Tuning a minibinder against a Bacteroidales protein

The target is a carboxypeptidase-like regulatory domain-containing protein from Bacteroidales.

Target sequence: MKSIISIFITLFCVTNVYARKEIHLYGTVTDTTGAPLSFTDIVIQDCNLKIMADVNGKYDIKVKQRKKVWFLWSHYVPHKMRARKSGEYNVVLKEPKKE

Starting binder sequence: MEEILRKLEKVSPKELSQEFQKAMRWVFKNVKSDEERKNFARKVIKVIAKKIEEGEKEAKTEEDYFKIDLLYLRLNQLEKYVNQ

Backbone model:
Amino acid sequence: MKSIISIFITLFCVTNVYARKEIHLYGTVTDTTGAPLSFTDIVIQDCNLKIMADVNGKYDIKVKQRKKVWFLWSHYVPHKMRARKSGEYNVVLKEPKKE
Amino acid sequence: MEEILRKLEKVSPKELSQEFQKAMRWVFKNVKSDEERKNFARKVIKVIAKKIEEGEKEAKTEEDYFKIDLLYLRLNQLEKYVNQ
């Protein structure tokens, strides 16, 4: 009875802070030897904005929190991450094992 | 470098993205003169512009338009590089 009212107040306060937040992801994209992967394509979930790493494999993007982000380079295995916190994320892409 | 350019000119729009990335990496690893790199990039810009024109005439699927958008993005990055 009284606990139900407290639960509703708590839920109301939580929902008021769920506004979507943009976070800052940056870093470099390299192969397993540490060499930069120039022009890596960066695809963001539900976003028509298309981005790529620079000639030195460096990227700097703003992404809505919790969105998935894919890093794509040629035939290499794509890397996927979820945008959780702003910060530096150095991505390593790997060639497929065969063919 | 001329063989790389010829390959880029011949490949289908579907293959171009991967071949572009490989070509640019090779040039930056093996050509140390910044001016020669920029000259190569200027030639690639022309190739990509032609591929965009061809692709827009034949685009039908959402994937086709996505690949064309990537080509515009590559032009923008190459132009930034050439003009720095």
């Amino acid at each position: 009875m009284k606990s139900i009212i407290s639960i509703f107040i708590t839920l109301f306060c939580v929902t008021n802070v769920y506004a979507r937040k943009e976070i800052h992801l940056y870093g470099t994209v390299t192969d397993t030897t540490g060499a930069p992967l120039s022009f890596t394509d960066i695809v963001i979930q539900d976003c028509n904005l298309k981005i790529m790493a620079d000639v030195n494999g460096k990227y700097d993007i703003k992404v809505k929190q919790r969105k998935k982000v894919w890093f794509l380079w040629s035939h290499y295995v794509p890397h996927k991450m979820r945008a959780r916190k702003s910060g530096e994320y150095n991505v390593v892409l790997k060639e497929p094992k065969k063919e | 470098m001329e063989e790389i350019l010829r390959k880029l000119e011949k490949v289908s729009p579907k293959e171009l993205s991967q071949e572009f990335q490989k070509a640019m990496r090779w040039v930056f690893k093996n050509v140390k003169s910044d001016e020669e790199r920029k000259n190569f990039a200027r030639k690639v810009i022309k190739v990509i512009a032609k591929k965009i024109e061809e692709g827009e005439k034949e685009a039908k699927t959402e994937e086709d338009y996505f690949k064309i958008d990537l080509l515009y993005l590559r032009l923008n990055q190459l132009e930034k590089y050439v003009n720095q």

Nothing here is measured in an assay: every structure and every effect on binding is a model's prediction.

The first round combines Q21A, K22N and L70F, which are predicted to compromise affinity severely. In the parent, the best design so far, Gln21 hydrogen-bonds to the target's Asp41 and to the backbone of its Phe39, Leu72 and Ser74. Binder Lys22 rests on target Trp73, and binder Leu70 on target Lys50. The variant has no reliable pose. Alanine cannot make the bonds of a glutamine amide, a likely cause, although three simultaneous replacements cannot be told apart.

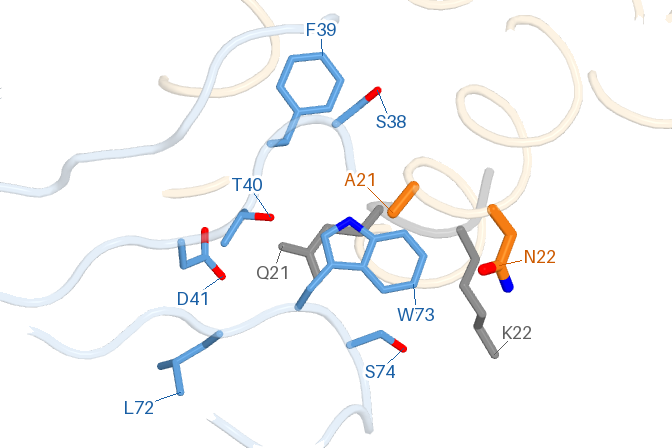
Q21A and K22N near target Phe39, Asp41, Trp73 and Ser74, with old side chains gray, new ones orange and target residues blue. Dashes in these pictures mark polar contacts in a single prediction; the text follows the consensus of the predictions, so the two can differ.

Round 2 tests Q18Y, and the predicted interaction with the target is essentially unaffected. Tyrosine lies against target Ser74, as the glutamine of the binder's second helix does, so the ring finds no new partner. Binder Arg25 gains a hydrogen bond to target Tyr76, while binder Leu70 leaves target Lys50. The parent is retained.

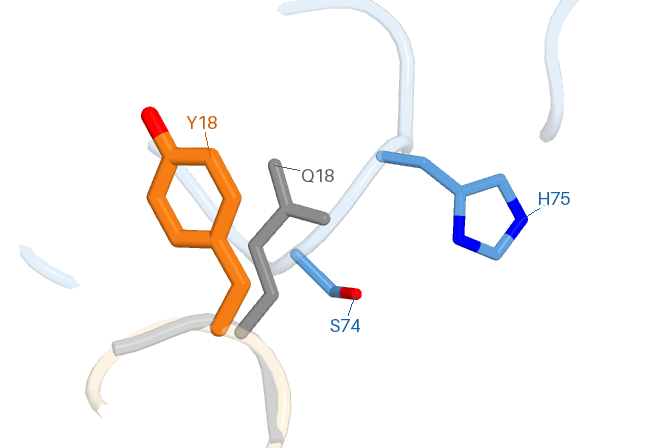
Q18Y beside target Ser74 and His75.

After Q18W in round 3, the binder is computed to show about the same affinity as the parent. The larger indole reaches target His75 as well as Ser74, and binder Arg25 adds contacts with target Asp31 and Tyr76. This loop apparently has room for an aromatic ring but offers little reward for one, and Gln18 stays.

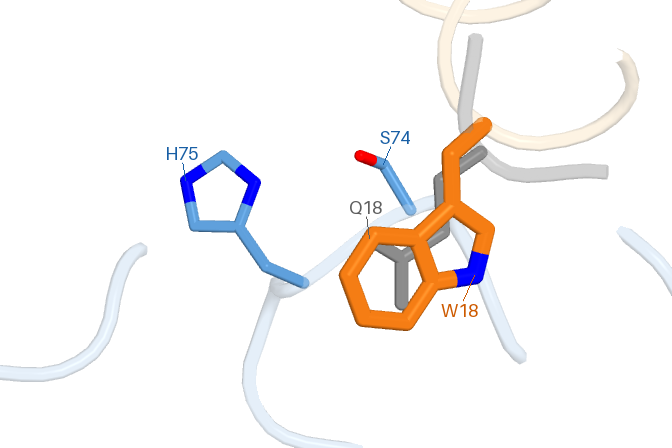
Q18W beside target Ser74 and His75.

Round 4 introduces L78N, and the variant is predicted to associate less readily than the parent. Leu78, in the binder's fourth helix, only grazes target Phe39, yet with asparagine no dependable pose emerges. So small a contact hardly explains the loss. Asparagine is polar and a poor helix former, so it may unsettle the binder itself. Leucine is kept.

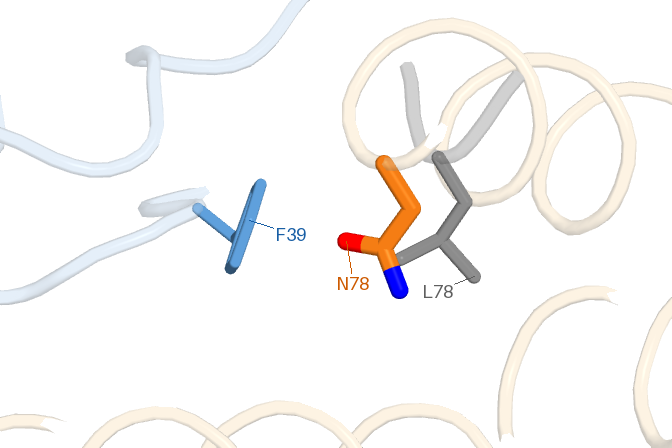
L78N near target Phe39.

With M24V, L70V and L73W in round 5, the binder is expected to bind less tightly. In the parent, Met24 covers target Phe39, Leu70 meets target Lys50, and Leu73 lies across target Lys50 and Met52. The variant cannot be placed with confidence and is dropped. The valines shorten two side chains and suit a helix less well, while tryptophan adds considerable bulk; any of these could be responsible.

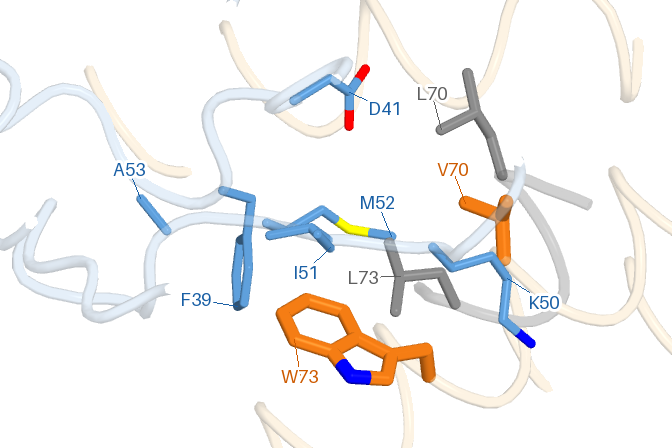
L73W and L70V facing target Asp41, Lys50 and Met52.

In round 6, L73A renders the binder far more potent at binding the target, according to the prediction. Alanine keeps the contact with target Lys50 but gives up the one with Met52. Binder Leu70 also leaves Lys50, while binder Gln21 now packs against target Phe39. A large gain from a smaller side chain suggests that leucine crowds this surface and that alanine, an excellent helix former, lets the binder settle. This variant becomes the parent.

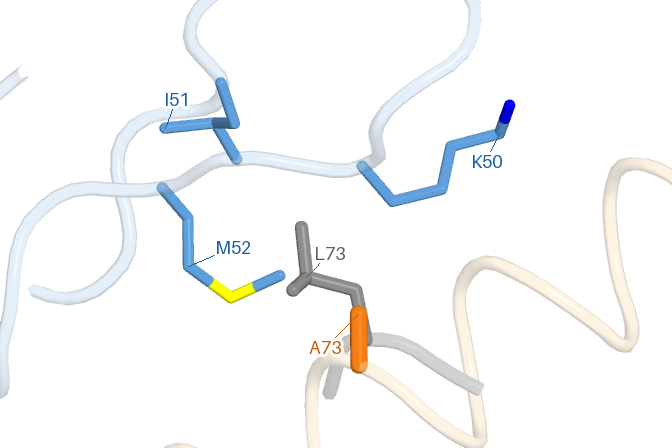
L73A facing target Lys50, Ile51 and Met52.

Round 7 makes the Q77E replacement, which boosts predicted affinity. Glutamate preserves glutamine's packing against target Phe39 and Met52 and also reaches Asp54. Binder Arg74 gains a hydrogen bond to the backbone of target Phe39. Since Asp54 is itself acidic, charge pairing with it cannot explain the gain; a subtle adjustment of the helix may contribute. Q77E is carried forward.

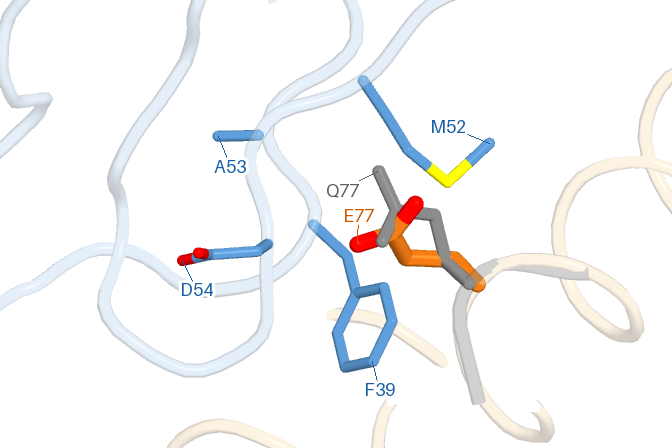
Q77E among target Phe39, Met52, Ala53 and Asp54.

Round 8 combines K67W, R74A and Y81F, and the modelled interaction benefits. Binder position 67 has no lasting target contact as either residue, and Phe81 sits on target Val55 as tyrosine did. Ala74 still touches target Met52 but gives up arginine's salt bridge to Asp41 and its bond to the Phe39 backbone. Binder Arg25 loses its salt bridge to target Asp31, and binder Gln21 its bond to target Leu72.

In exchange, the backbone of binder Gln18 bonds to target Ser74, binder Lys22 packs against the same serine, and binder Phe20 reaches target Met52. Better fit may outweigh the lost polar contacts, but no single replacement can be credited. All three enter the parent.

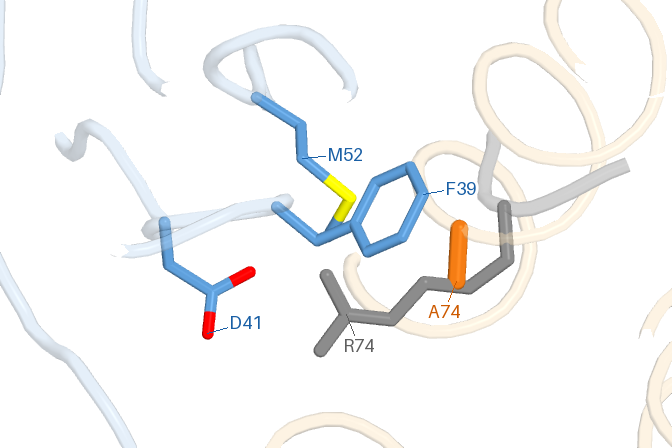
R74A near target Phe39, Asp41 and Met52.

After Q18T in round 9, the binder is predicted to show a loss in affinity relative to the parent. Threonine still touches target Ser74, but the backbone hydrogen bond disappears, as does the contact of binder Phe66 with target Val43. The salt bridge from binder Arg25 to target Asp31 returns. A short side chain may hold the backbone less favorably against the loop, and Gln18 is retained.

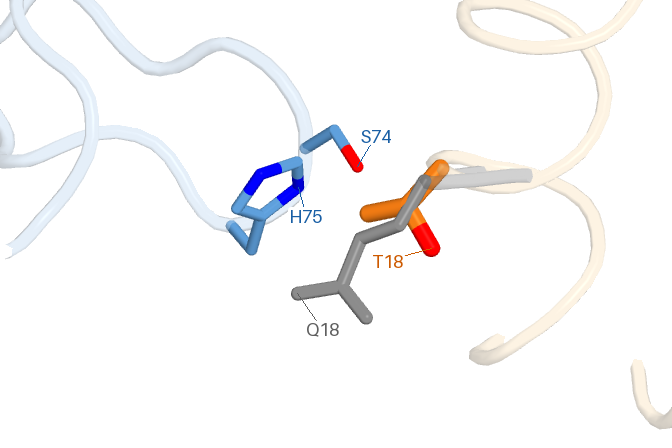
Q18T beside target Ser74 and His75.

Round 10 tests F20M, and the variant is computed to associate far less readily. The binder's phenylalanine spans target Phe39 and Met52, whereas methionine reaches only Phe39. Despite some new contacts, binder Gln18 and Gln21 lose their bonds to target Ser74 and Asp41, respectively, and binder Lys22 leaves target Trp73. The rigid ring probably positions the helix in a way that a flexible chain cannot, so it stays.

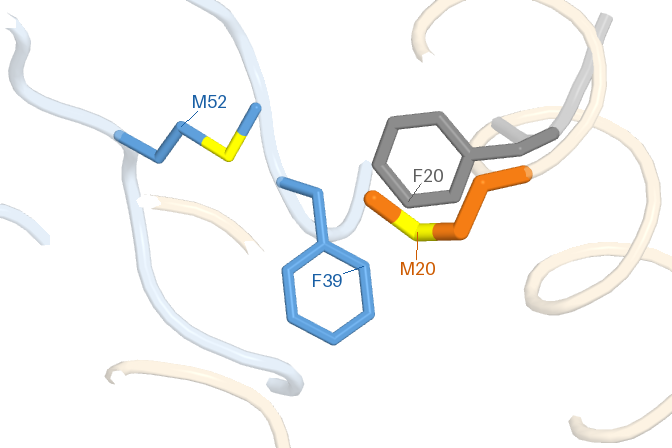
F20M facing target Phe39 and Met52.

With Q18N, E19P and E77F in round 11, the binder is expected to bind much less tightly. Asn18 lacks the backbone bond to target Ser74, and Pro19 loses glutamate's faint contact with target His75. Phe77 covers target Phe39, Met52 and Asp54, but binder Phe20 loses Phe39. Proline may distort the helix, and the new ring may compete with Phe20; the round does not separate these possibilities. The parent stands.

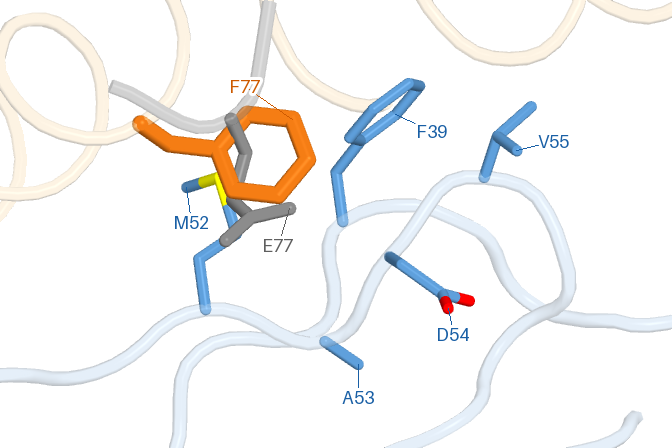
E77F among target Phe39, Met52, Asp54 and Val55.

In round 12, K22E, F28L and L70K together render the binder less potent in the model. Glu22 adds hydrogen bonds to target Ser74 and His75, and Lys70 forms a salt bridge with target Asp41. However, Leu28 retains only target Val55, where phenylalanine also covers Phe39. Binder Gln18 loses its bond to target Ser74, and binder Phe66 leaves target Val43. New polar pairs must pay for shedding water and may not offset the lost packing. None of the three is adopted.

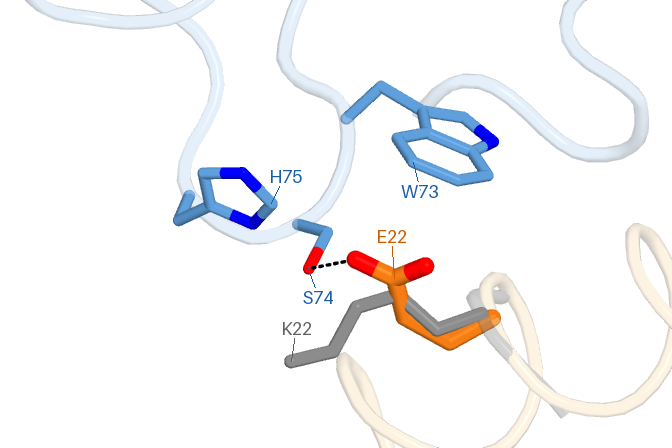
K22E beside target Trp73, Ser74 and His75.

Round 13 introduces D69Q, which leaves predicted affinity about where it was. Aspartate packs against target Lys50; glutamine does so too and adds a hydrogen bond, while binder Ala73 loses the contact it has regained with target Met52. A bond to a flexible lysine is probably worth little when water can serve as well. The parent keeps Asp69.

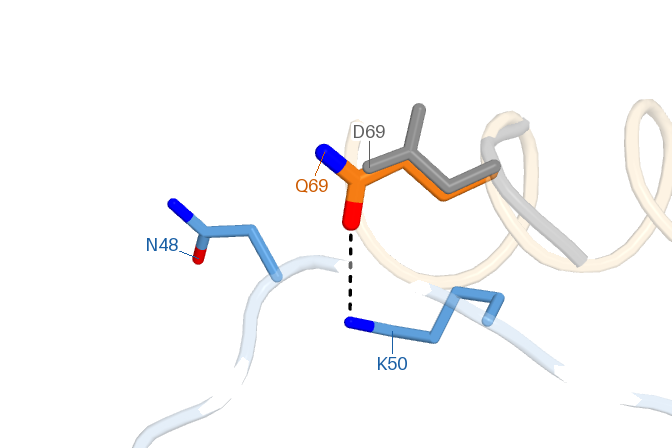
D69Q near target Asn48 and Lys50.

Round 14 tests Q18D, and the predicted interaction suffers. Like threonine and asparagine, aspartate touches target Ser74 without preserving the backbone hydrogen bond, which suggests that short side chains suit this position poorly. The salt bridge between binder Arg25 and target Asp31 again appears without rescuing the variant, and glutamine remains.

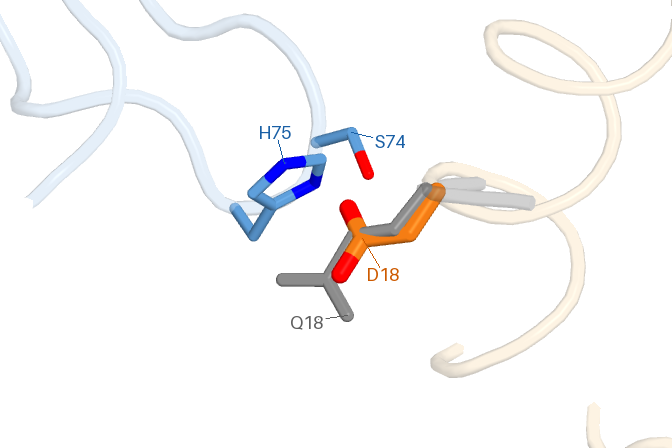
Q18D beside target Ser74 and His75.

After F66I in round 15, the binder is computed to show a large loss in affinity. Phenylalanine lies against target Val43 and Lys50, whereas isoleucine only brushes Lys50. Binder Gln18, on the other contacting helix, also loses its bond to target Ser74. Hydrophobicity alone seems insufficient: the ring's reach and flat face probably help to seat the whole binder. Phe66 is kept.

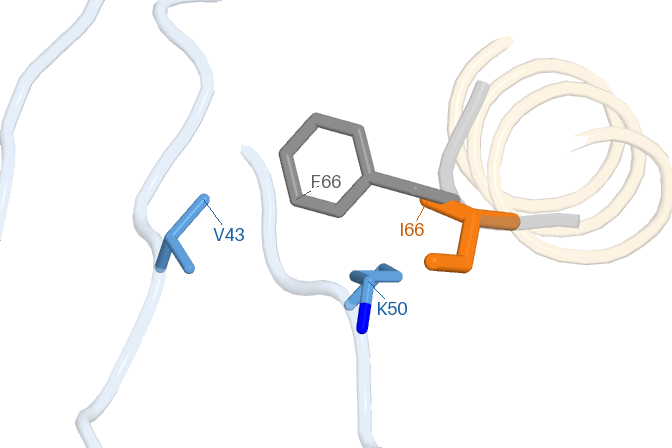
F66I facing target Val43 and Lys50.

Round 16 combines Q21S, R25L and E77M, and the variant is predicted to associate far less readily. Ser21 still touches target Trp73 but makes none of glutamine's bonds to target Phe39, Asp41 and Ser74. Leu25 packs on target Leu37 and Trp73 but cannot reproduce arginine's bond to Tyr76. Met77 extends to target Ala53 and Asp54. The binder shifts, bringing its Lys29 to target Asp31 and taking its Phe20 off target Met52. As in round 1, loss of Gln21 is a plausible but unisolated cause, and the parent is unchanged.

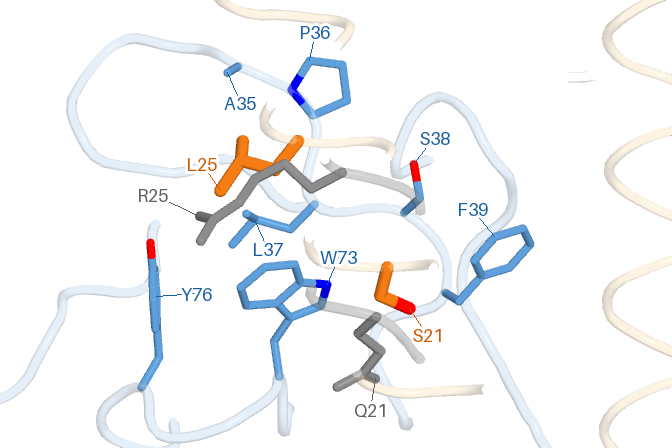
Q21S and R25L near target Leu37, Phe39, Trp73 and Tyr76.

With E19D in round 17, the binder is expected to bind about as tightly as before. Both acids barely reach target His75, so shortening the side chain while keeping its charge probably changes little. Glu19 stays.

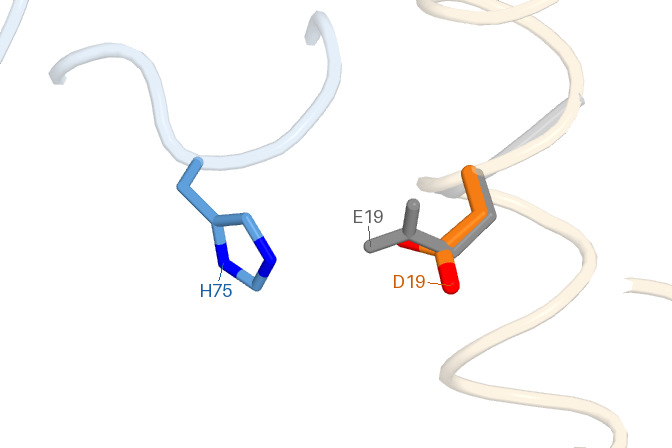
E19D near target His75.

The best design is the round 8 variant, which carries K67W, L73A, R74A, Q77E and Y81F. It has a confidently modelled interface and is predicted to bind far better than the starting binder.

Final binder sequence: MEEILRKLEKVSPKELSQEFQKAMRWVFKNVKSDEERKNFARKVIKVIAKKIEEGEKEAKTEEDYFWIDLLYAALNELEKFVNQ

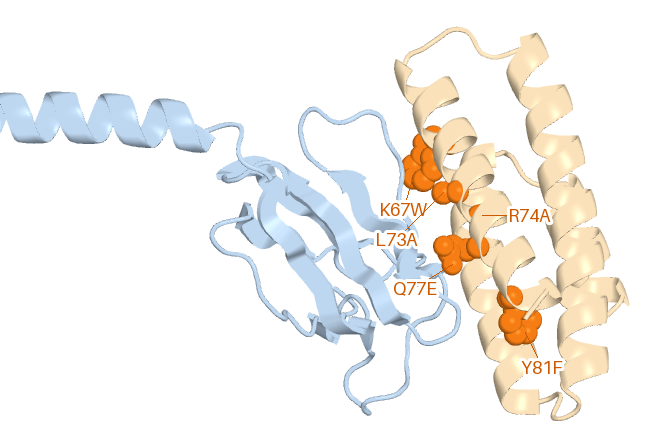
The final complex, with the target pale blue, the binder pale orange and side chains that differ from the start as orange spheres.

The predictions favor a binder that covers the target's Phe39 and Met52 with the aromatic ring of Phe20, and its Val43 and Lys50 with that of Phe66. Binder Met24, Phe28, Leu78 and Phe81 extend the nonpolar surface over target Phe39 and Val55. Facing target Lys50 and Met52, binder position 73 does better with alanine than leucine. Glutamate is preferred to glutamine at 77, and alanine is accommodated at 74.

On the polar side, the predictions favor keeping binder Gln21, whose amide ties together the target's Asp41 and backbone, although it is replaced only in combinations. Binder position 18 suits glutamine beside target Ser74, and large rings are tolerated there in the starting design. Conservative changes at 19 and 69 matter little. The changes to avoid are short side chains at 18, loss of the ring at 20 or 66, asparagine at 78 and probably bulk at 73. Added salt bridges and hydrogen bonds do not reliably raise predicted affinity, especially when packing is lost.